# Designing a nanobody against a DUF4625 domain-containing protein

Target, a DUF4625 domain-containing protein from Saprospirales (possibly one domain of it): MFTIAACHDHNHEDDTTAPAATIHTPTENESVSGEVHIEITVTDESLHEMEVKVTKDSDGSTLYEDTPSVHDKTEYDFHEHFTPVLTEETPVTLTVTVSDHSDHTTTKTVKFKVKP

Starting nanobody, numbered sequentially along the chain: EVQLVESGGGLVQPGGSLRLSCVGSGRTSSIYYVGWYRQAPGQEPEFLARIHITGGTSYADSVKGRFTISRDLAKSTVYLQMDYLKPEDTAVYYCNAYQREDSSEAWGQGTQVTVSS

A model of the two together, with the target as the first chain:
Amino acid sequence: MFTIAACHDHNHEDDTTAPAATIHTPTENESVSGEVHIEITVTDESLHEMEVKVTKDSDGSTLYEDTPSVHDKTEYDFHEHFTPVLTEETPVTLTVTVSDHSDHTTTKTVKFKVKP
Amino acid sequence: EVQLVESGGGLVQPGGSLRLSCVGSGRTSSIYYVGWYRQAPGQEPEFLARIHITGGTSYADSVKGRFTISRDLAKSTVYLQMDYLKPEDTAVYYCNAYQREDSSEAWGQGTQVTVSS
Repeated sequence: MFTIAACHDHNHEDDTTAPAATIHTPTENESVSGEVHIEITVTDESLHEMEVKVTKDSDGSTLYEDTPSVHDKTEYDFHEHFTPVLTEETPVTLTVTVSDHSDHTTTKTVKFKVKP
Repeated sequence: EVQLVESGGGLVQPGGSLRLSCVGSGRTSSIYYVGWYRQAPGQEPEFLARIHITGGTSYADSVKGRFTISRDLAKSTVYLQMDYLKPEDTAVYYCNAYQREDSSEAWGQGTQVTVSS
């Protein structure tokens, strides 16, 4: 009947179909006081997995981690915030990893600072 | 939808000050944050400052201590006060607004700031 799986073929056959990720905030080289707000949009023809992680630059330790459920969605908006427990201004890295059903993976990073 | 209009740019001597304005119209009550960016010719856009709906602010390291973001909610206006201006601050300055509901960003047209001796 149908010889093509429409959403399947669009997402999984070409590097140009890898997931797109936009980090709205935080922004590169931003110095954030106290509460960190994370706003991300991801899109793909068929999303599989997503990881959002904030780590200290000094030792790689994790300040925040989330793996929201994005399976089979075409768009997902991530809206979260957290207040890390810190004693001094700390350089950190946000890492967003998102994959599709064909194992294409997009990784985006943002380096910023958090002040207690 | 949100529309943004910047104003307040111009020519200023090194060490001088300017205050930029970003006036919003339309669905401004849905704005989650407003930010300021700048772009000089041949450069990538640079984040400067952000003010969240809650009033919280953040700044790029390059301008912290010299630039101050603030707002007047009654006028739907966000300001960027720029003090101790340097020739390196010469750029087109843009504001943007992020609307959380649909994850959209609106941008103003930009206003030129020129710092020259």

All structures and effects on binding here are computed rather than measured, and may be mistaken.

## Round 1

What does H52F, in the nanobody's CDR2, do to the starting design?

Result: Predicted affinity increases. His52 packs against the target's His37, and Phe52 keeps that contact. The histidine makes no hydrogen bond to the target, so a nonpolar ring may do the same job at a lower cost of shedding water. The H52F design becomes the baseline.

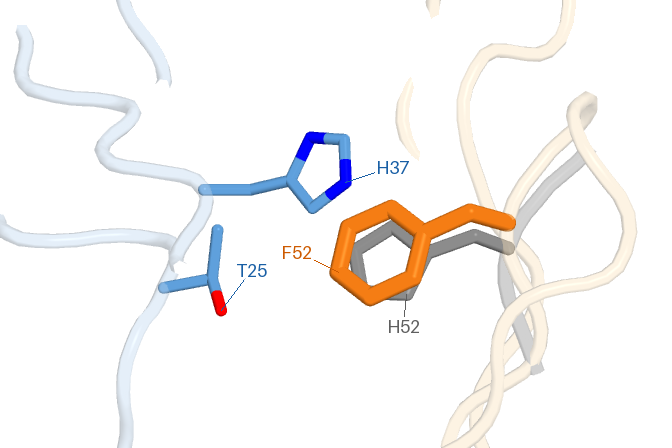
H52F beside the target's Thr25 and His37, with the old side chain gray, the new one orange and target residues blue. Dashes in these pictures mark polar contacts in a single prediction; the text follows the consensus of the predictions, so the two can differ.

## Round 2

How does the baseline respond to Y32N in CDR1?

Result: Predicted binding is greatly reduced. Tyr32 hydrogen-bonds to the target's His37 and rests against its Glu39, whereas the Asn32 variant has no reliable docked structure. Asparagine can form hydrogen bonds, but it probably lacks the reach and surface to serve both partners. Tyr32 stays.

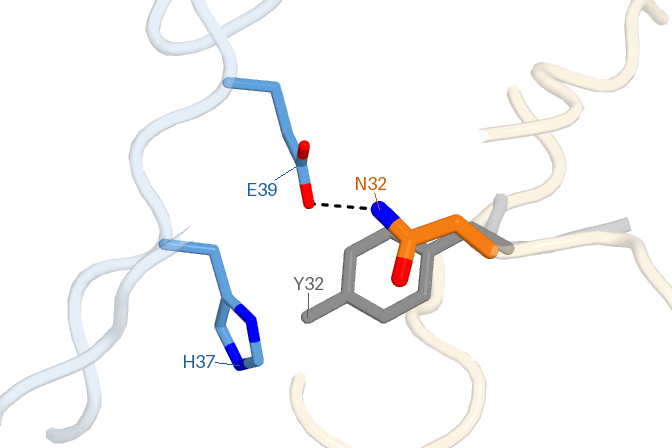
Y32N with the target's His37 and Glu39.

## Round 3

What happens when Y32W in CDR1 is combined with Y98R in CDR3?

Result: The variant is predicted to bind far more weakly. Tryptophan removes the hydroxyl of Tyr32, which bonds to the target's His37. Arginine replaces Tyr98, which lies against the target's His24 and Glu39 and hydrogen-bonds to the latter. A positive charge near Glu39 looks attractive, but no dependable complex emerges. Either substitution could be responsible, and neither is kept.

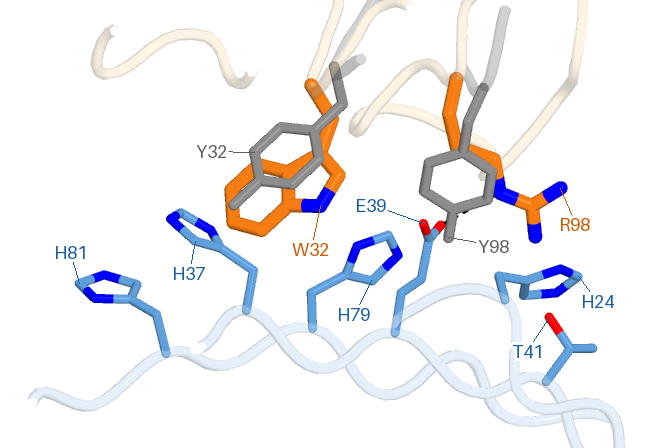
Y32W and Y98R among the target's His24, His37, Glu39 and His79.

## Round 4

What is the effect of R50G in CDR2?

Result: Predicted affinity decreases sharply. Arg50 hydrogen-bonds to the target's Thr25, Thr27 and His24 backbone, packs against Thr25 and forms a salt bridge with Glu30. Glycine has no side chain to supply any of this, which likely explains why the variant cannot be placed with confidence. The baseline stands.

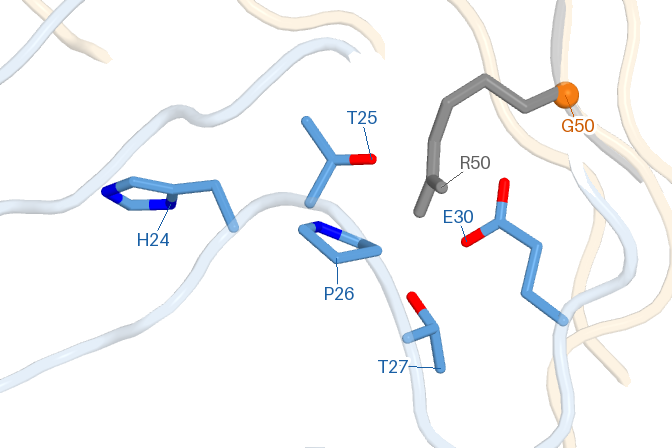
R50G overlaid on the baseline pose, near the target's Thr25, Thr27 and Glu30.

## Round 5

How does R50P fare at the same position?

Result: Again, predicted binding is greatly reduced. No trustworthy binding mode is found. Proline offers neither a charge for the target's Glu30 nor a donor for its threonines, and it may also distort the nanobody's backbone. Since flexible glycine fares similarly, the loss of the long, positive side chain is the simplest explanation. Arg50 is retained.

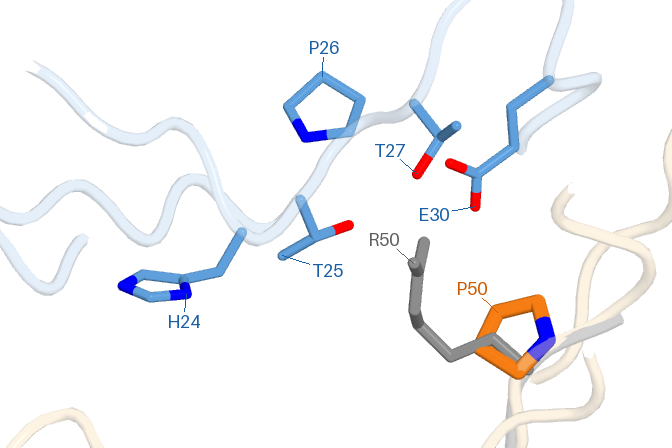
R50P superimposed on the baseline pose, with the target's Thr25, Thr27 and Glu30.

## Round 6

What follows from pairing S58L in CDR2 with S103D in CDR3?

Result: The pair brings a large decrease in predicted affinity. In the baseline, Ser58 hydrogen-bonds to the target's Glu30 and sits against Glu30 and Val32, while Ser103 bonds to the target's Thr41 and Asp77. Leucine gives up a hydroxyl, and aspartate would put a negative charge beside Asp77. Both are plausible causes, but the variant's pose is too uncertain to tell. Both serines stay.

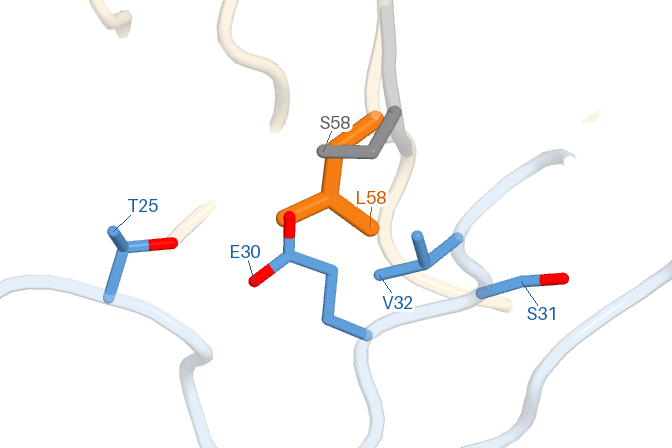
S58L laid onto the baseline pose, beside the target's Glu30, Ser31 and Val32.

## Round 7

Does Y59Q, in CDR2, alter binding?

Result: Predicted binding is essentially unchanged. Tyr59 meets the target's Ser31 through a backbone-to-backbone hydrogen bond, and Gln59 makes the same bond. The side chain therefore seems to matter little to this contact. With no clear gain, the baseline keeps Tyr59.

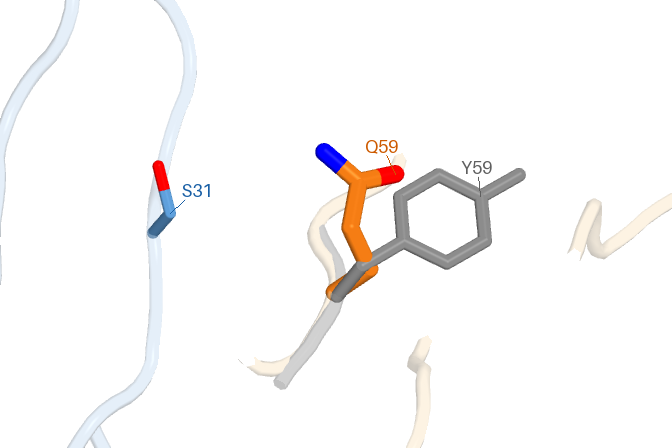
Y59Q next to the target's Ser31.

## Round 8

What does S103N do in CDR3?

Result: This design is predicted to bind more weakly. Ser103 links the target's Thr41 and Asp77 by hydrogen bonds, but Asn103 bonds only to Asp77. The amide apparently cannot match the hydroxyl's geometry, and it gains nothing to offset the lost Thr41 contact. The substitution is dropped.

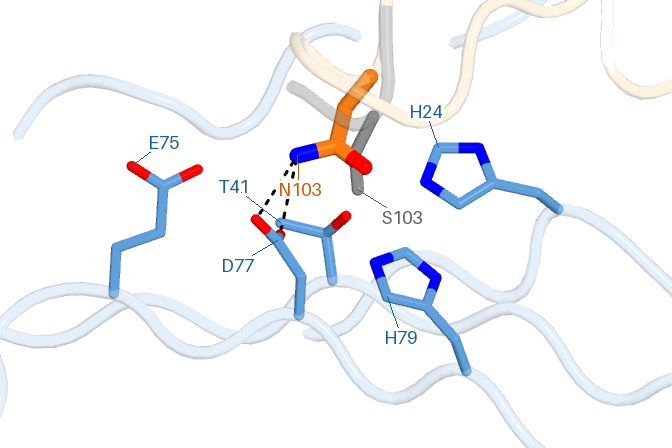
S103N with the target's Thr41 and Asp77.

## Round 9

How does S58Y, in CDR2, compare with the baseline?

Result: Predicted affinity decreases steeply. The complex can no longer be modelled reliably. Tyrosine keeps a hydroxyl but carries it at the far end of a large ring. That probably breaks the short link from Ser58 to the target's Glu30 and crowds the space by its Val32. Ser58 remains.

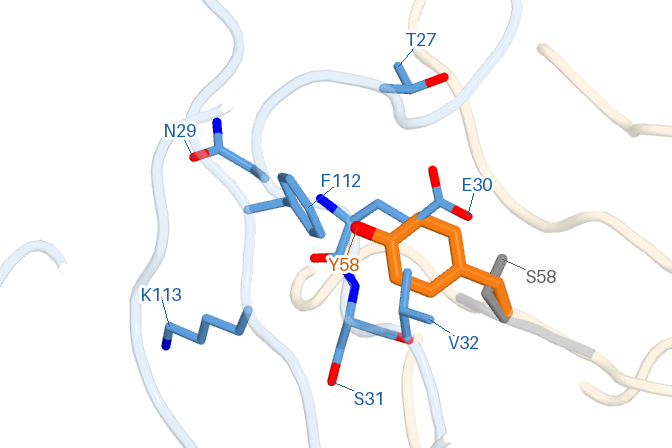
S58Y overlaid on the baseline pose, near the target's Glu30, Ser31 and Val32.

## Round 10

What comes of Y33H in CDR1?

Result: Predicted binding is reduced. Tyr33 hydrogen-bonds to the backbone of the target's His24 and packs against its Thr25. His33 instead hydrogen-bonds to Thr25, and the nanobody's Arg50 loses its own bond to that residue. The smaller, polar ring may thus sacrifice packing while competing with a neighbor for the same partner. The baseline is unaltered.

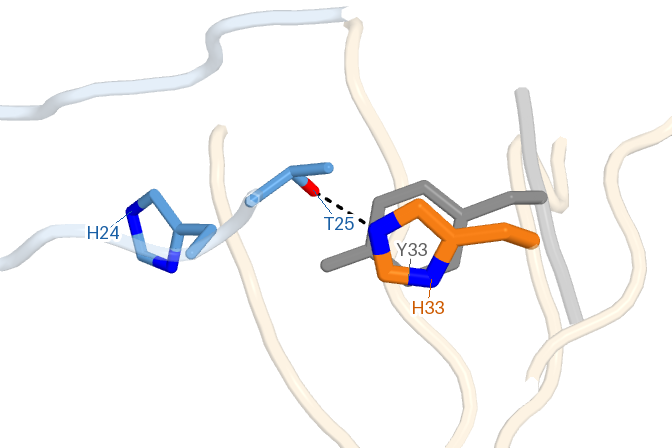
Y33H beside the target's His24 and Thr25.

## Round 11

What is the effect of Y59P in CDR2?

Result: The variant is predicted to bind much more weakly. It yields no convincing docked arrangement. Glutamine preserves the backbone bond to the target's Ser31 in round 7, but proline lacks a backbone NH and restricts the chain's shape, so it probably disrupts that pairing. Tyr59 stays.

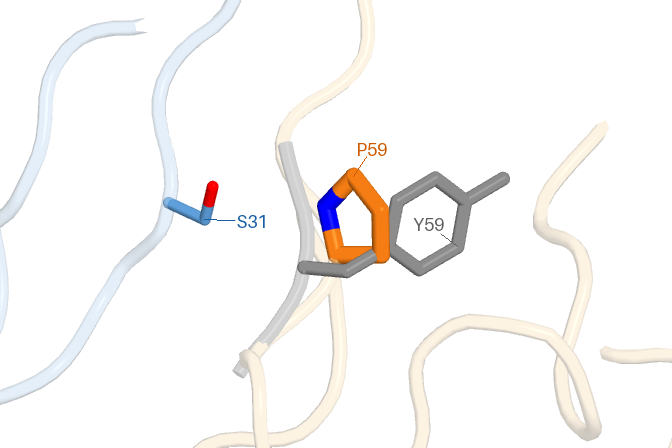
Y59P superimposed on the baseline pose, with the target's Ser31.

## Round 12

What happens when Y33F in CDR1 accompanies R50K in CDR2?

Result: Predicted binding is improved. Phe33 gives up the hydrogen bond to the target's His24 backbone but packs against both His24 and Thr25. Lys50 keeps arginine's bonds to the target's Thr25 and Thr27 and its salt bridge to Glu30. It loses the His24 backbone bond, and its packing shifts from Thr25 to Glu30.

Elsewhere, the nanobody's framework residue Tyr37 comes against the target's Thr27, while Ser58 loses contact with the target's Val32. The slimmer pair may let the surfaces settle together better, though neither substitution can be credited alone. Both join H52F in the new baseline.

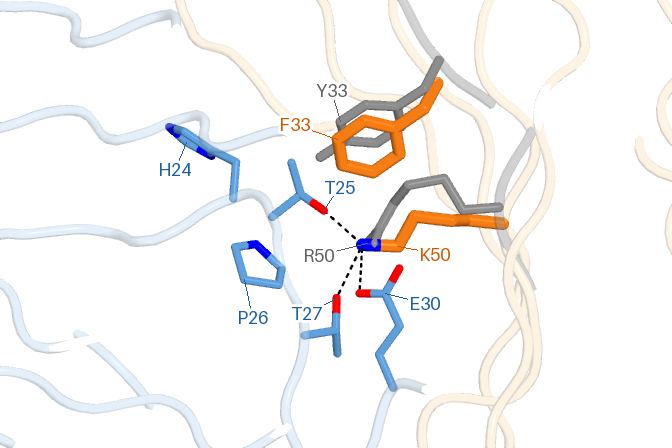
Y33F and R50K with the target's His24, Thr25, Thr27 and Glu30.

## Round 13

How does G56Q, in CDR2, affect binding?

Result: The design is predicted to bind more tightly. Gly56 has no persistent contact with the target. Gln56 hydrogen-bonds to the target's His37 and to the backbone of its Ser33 and Glu35. An amide on a flexible arm can both donate and accept, which likely suits these polar groups and extends the interface. G56Q is carried into the baseline.

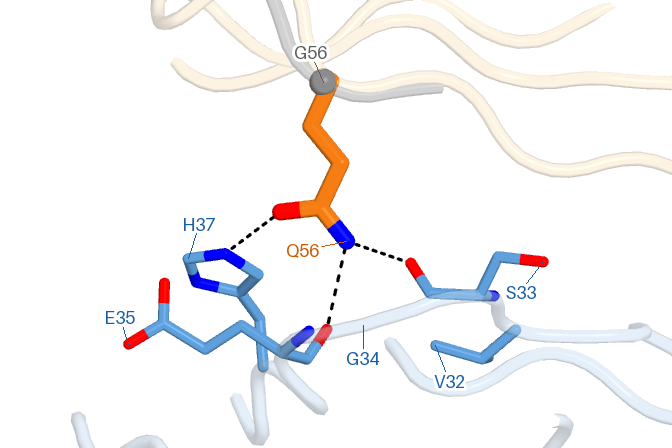
G56Q near the target's Ser33, Glu35 and His37.

## Round 14

What do Y98H and R100Y do together in CDR3?

Result: Predicted affinity decreases markedly. His98 still touches the target's His24 and Tyr100 its His79, but both positions lose Glu39, including the hydrogen bond from Tyr98 and the salt bridge from Arg100. Packing also disappears between the nanobody's Tyr37 and the target's Thr27, and between its Glu105 and the target's His24. Releasing Glu39 is a likely cause, although each substitution's share is unknown. Neither is adopted.

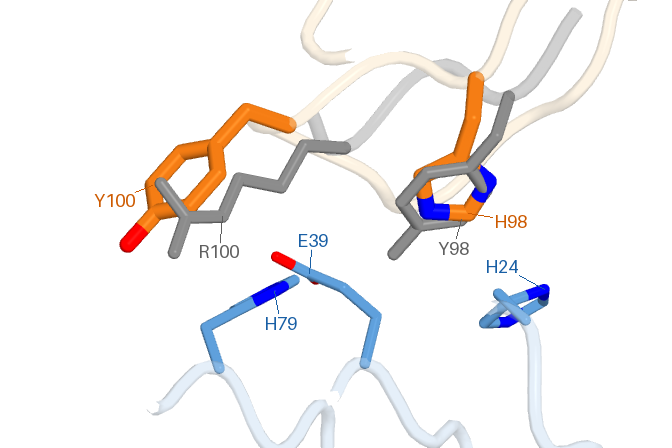
Y98H and R100Y with the target's His24, Glu39 and His79.

## Round 15

How does Y98H fare when paired with S103I, also in CDR3?

Result: Predicted binding is greatly reduced. His98 again loses the target's Glu39. Ile103 packs against the target's His24 and Asp77, but it cannot make serine's hydrogen bonds to Thr41 and Asp77. In the nanobody, Arg100 also stops packing against Glu39, Tyr37 leaves Thr27, and Glu105 loses its hydrogen bond to His24. Y98H is common to this round and the previous one, making it a suspect, but it is never tested alone. The baseline holds.

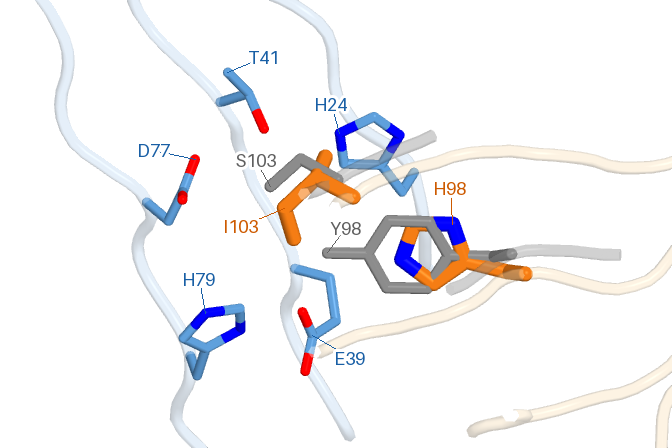
Y98H and S103I among the target's His24, Glu39, Thr41 and Asp77.

## Round 16

What is the effect of K50R together with S58N, both in CDR2?

Result: Predicted affinity stays about the same. Arg50 keeps lysine's hydrogen bonds to the target's Thr25 and Thr27 and the salt bridge to Glu30, though not the packing on Glu30. Asn58 preserves serine's contacts with Glu30, touches the target's Val32 and bonds to its Ser33 backbone. The nanobody's Tyr37 gains a hydrogen bond to Thr27, and its Gln56 meets the target's Gly34.

The contacts do not explain why these additions bring no benefit. The pair is tolerated, but Lys50 and Ser58 remain in the baseline.

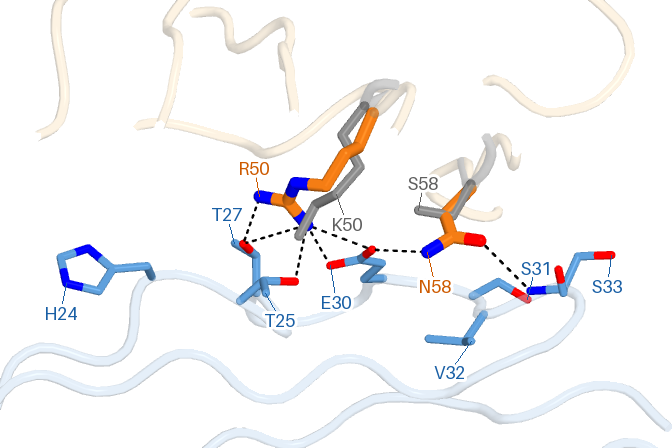
K50R and S58N with the target's Thr25, Thr27, Glu30, Val32 and Ser33.

## Round 17

What does S103R do in CDR3?

Result: Predicted binding is effectively unchanged. Arg103 trades serine's hydrogen bonds to the target's Thr41 and Asp77 for salt bridges with Glu75 and Asp77, and it packs against these acids and Thr41. Unlike asparagine, it seems to compensate for what it gives up, so size alone is probably not the constraint here. Ser103 is kept.

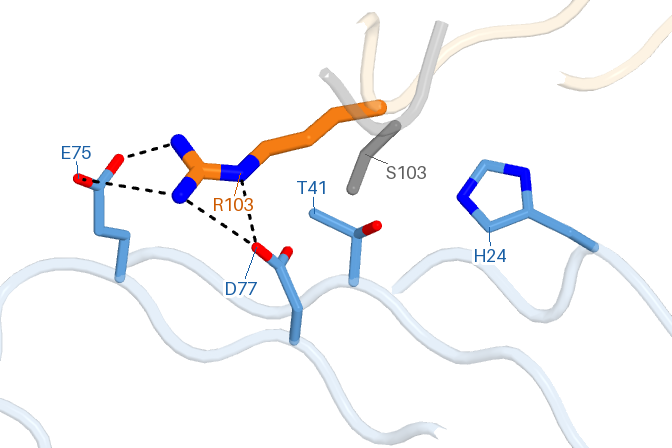
S103R beside the target's Thr41, Glu75 and Asp77.

## Round 18

What happens when Y32N in CDR1 and S58Y in CDR2 are made together on the current baseline?

Result: The variant is predicted to bind far more weakly. No credible complex is obtained, as with each substitution alone in rounds 2 and 9. The gains made since then apparently cannot offset disturbing both Tyr32, at the target's His37 and Glu39, and Ser58, at its Glu30. Neither substitution is kept.

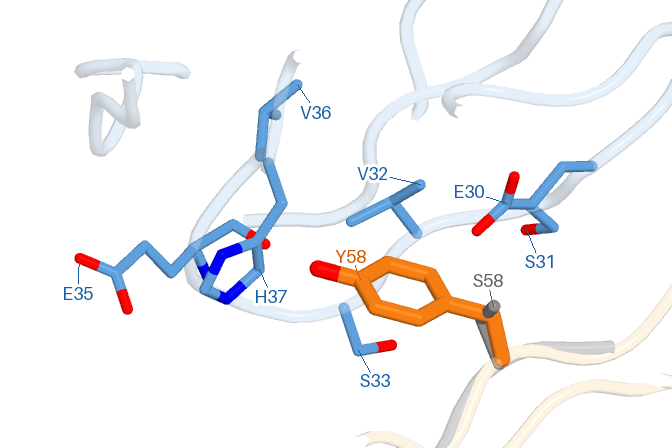
S58Y laid onto the baseline pose, near the target's Glu30, Val32 and Ser33.

## What this target wants from a binder

The best design is the baseline from round 13, carrying Y33F, R50K, H52F and G56Q. It is predicted to bind far more tightly than the starting nanobody, and its interface is modelled with confidence.

Final sequence: EVQLVESGGGLVQPGGSLRLSCVGSGRTSSIYFVGWYRQAPGQEPEFLAKIFITGQTSYADSVKGRFTISRDLAKSTVYLQMDYLKPEDTAVYYCNAYQREDSSEAWGQGTQVTVSS

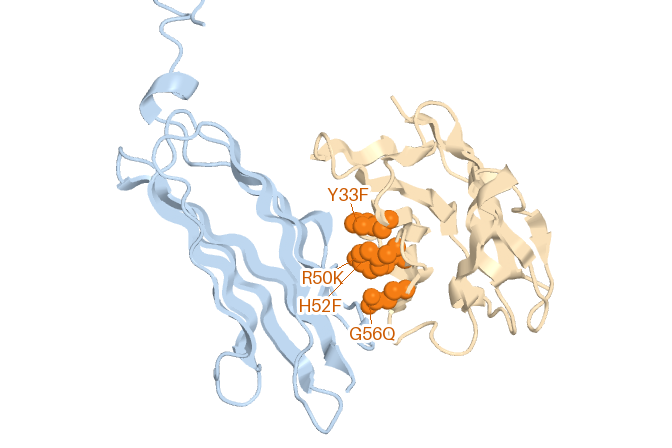
The final complex, with the target pale blue, the nanobody pale orange and side chains that differ from the start as orange spheres.

Along the target's strand and loop from His24 to Glu30, the predictions favor a long, positive side chain at nanobody position 50, either lysine or arginine, to engage Thr25, Thr27 and Glu30. Beside it they favor phenylalanine at 52, against the target's Thr25 and His37, and at 33, where its benefit is seen only together with Lys50.

In the rest of CDR2, they favor glutamine at 56 for the target's backbone and His37, and a small polar residue at 58 for Glu30. Position 59 appears to need mainly a backbone able to pair with the target's Ser31.

Around the target's Glu39, they favor keeping the nanobody's Tyr32, Tyr98 and Arg100, although the last two are changed only in combinations. Position 103 does best with serine or arginine facing the target's Thr41 and Asp77. Framework residues Tyr37, Phe47 and Asp61 also contact the target, but are untested.

The predictions argue against glycine or proline at 50, proline at 59, tyrosine at 58, histidine at 33, and asparagine at 32 or 103. They also disfavor combinations that let go of the target's Glu39 or put an acid beside its Asp77.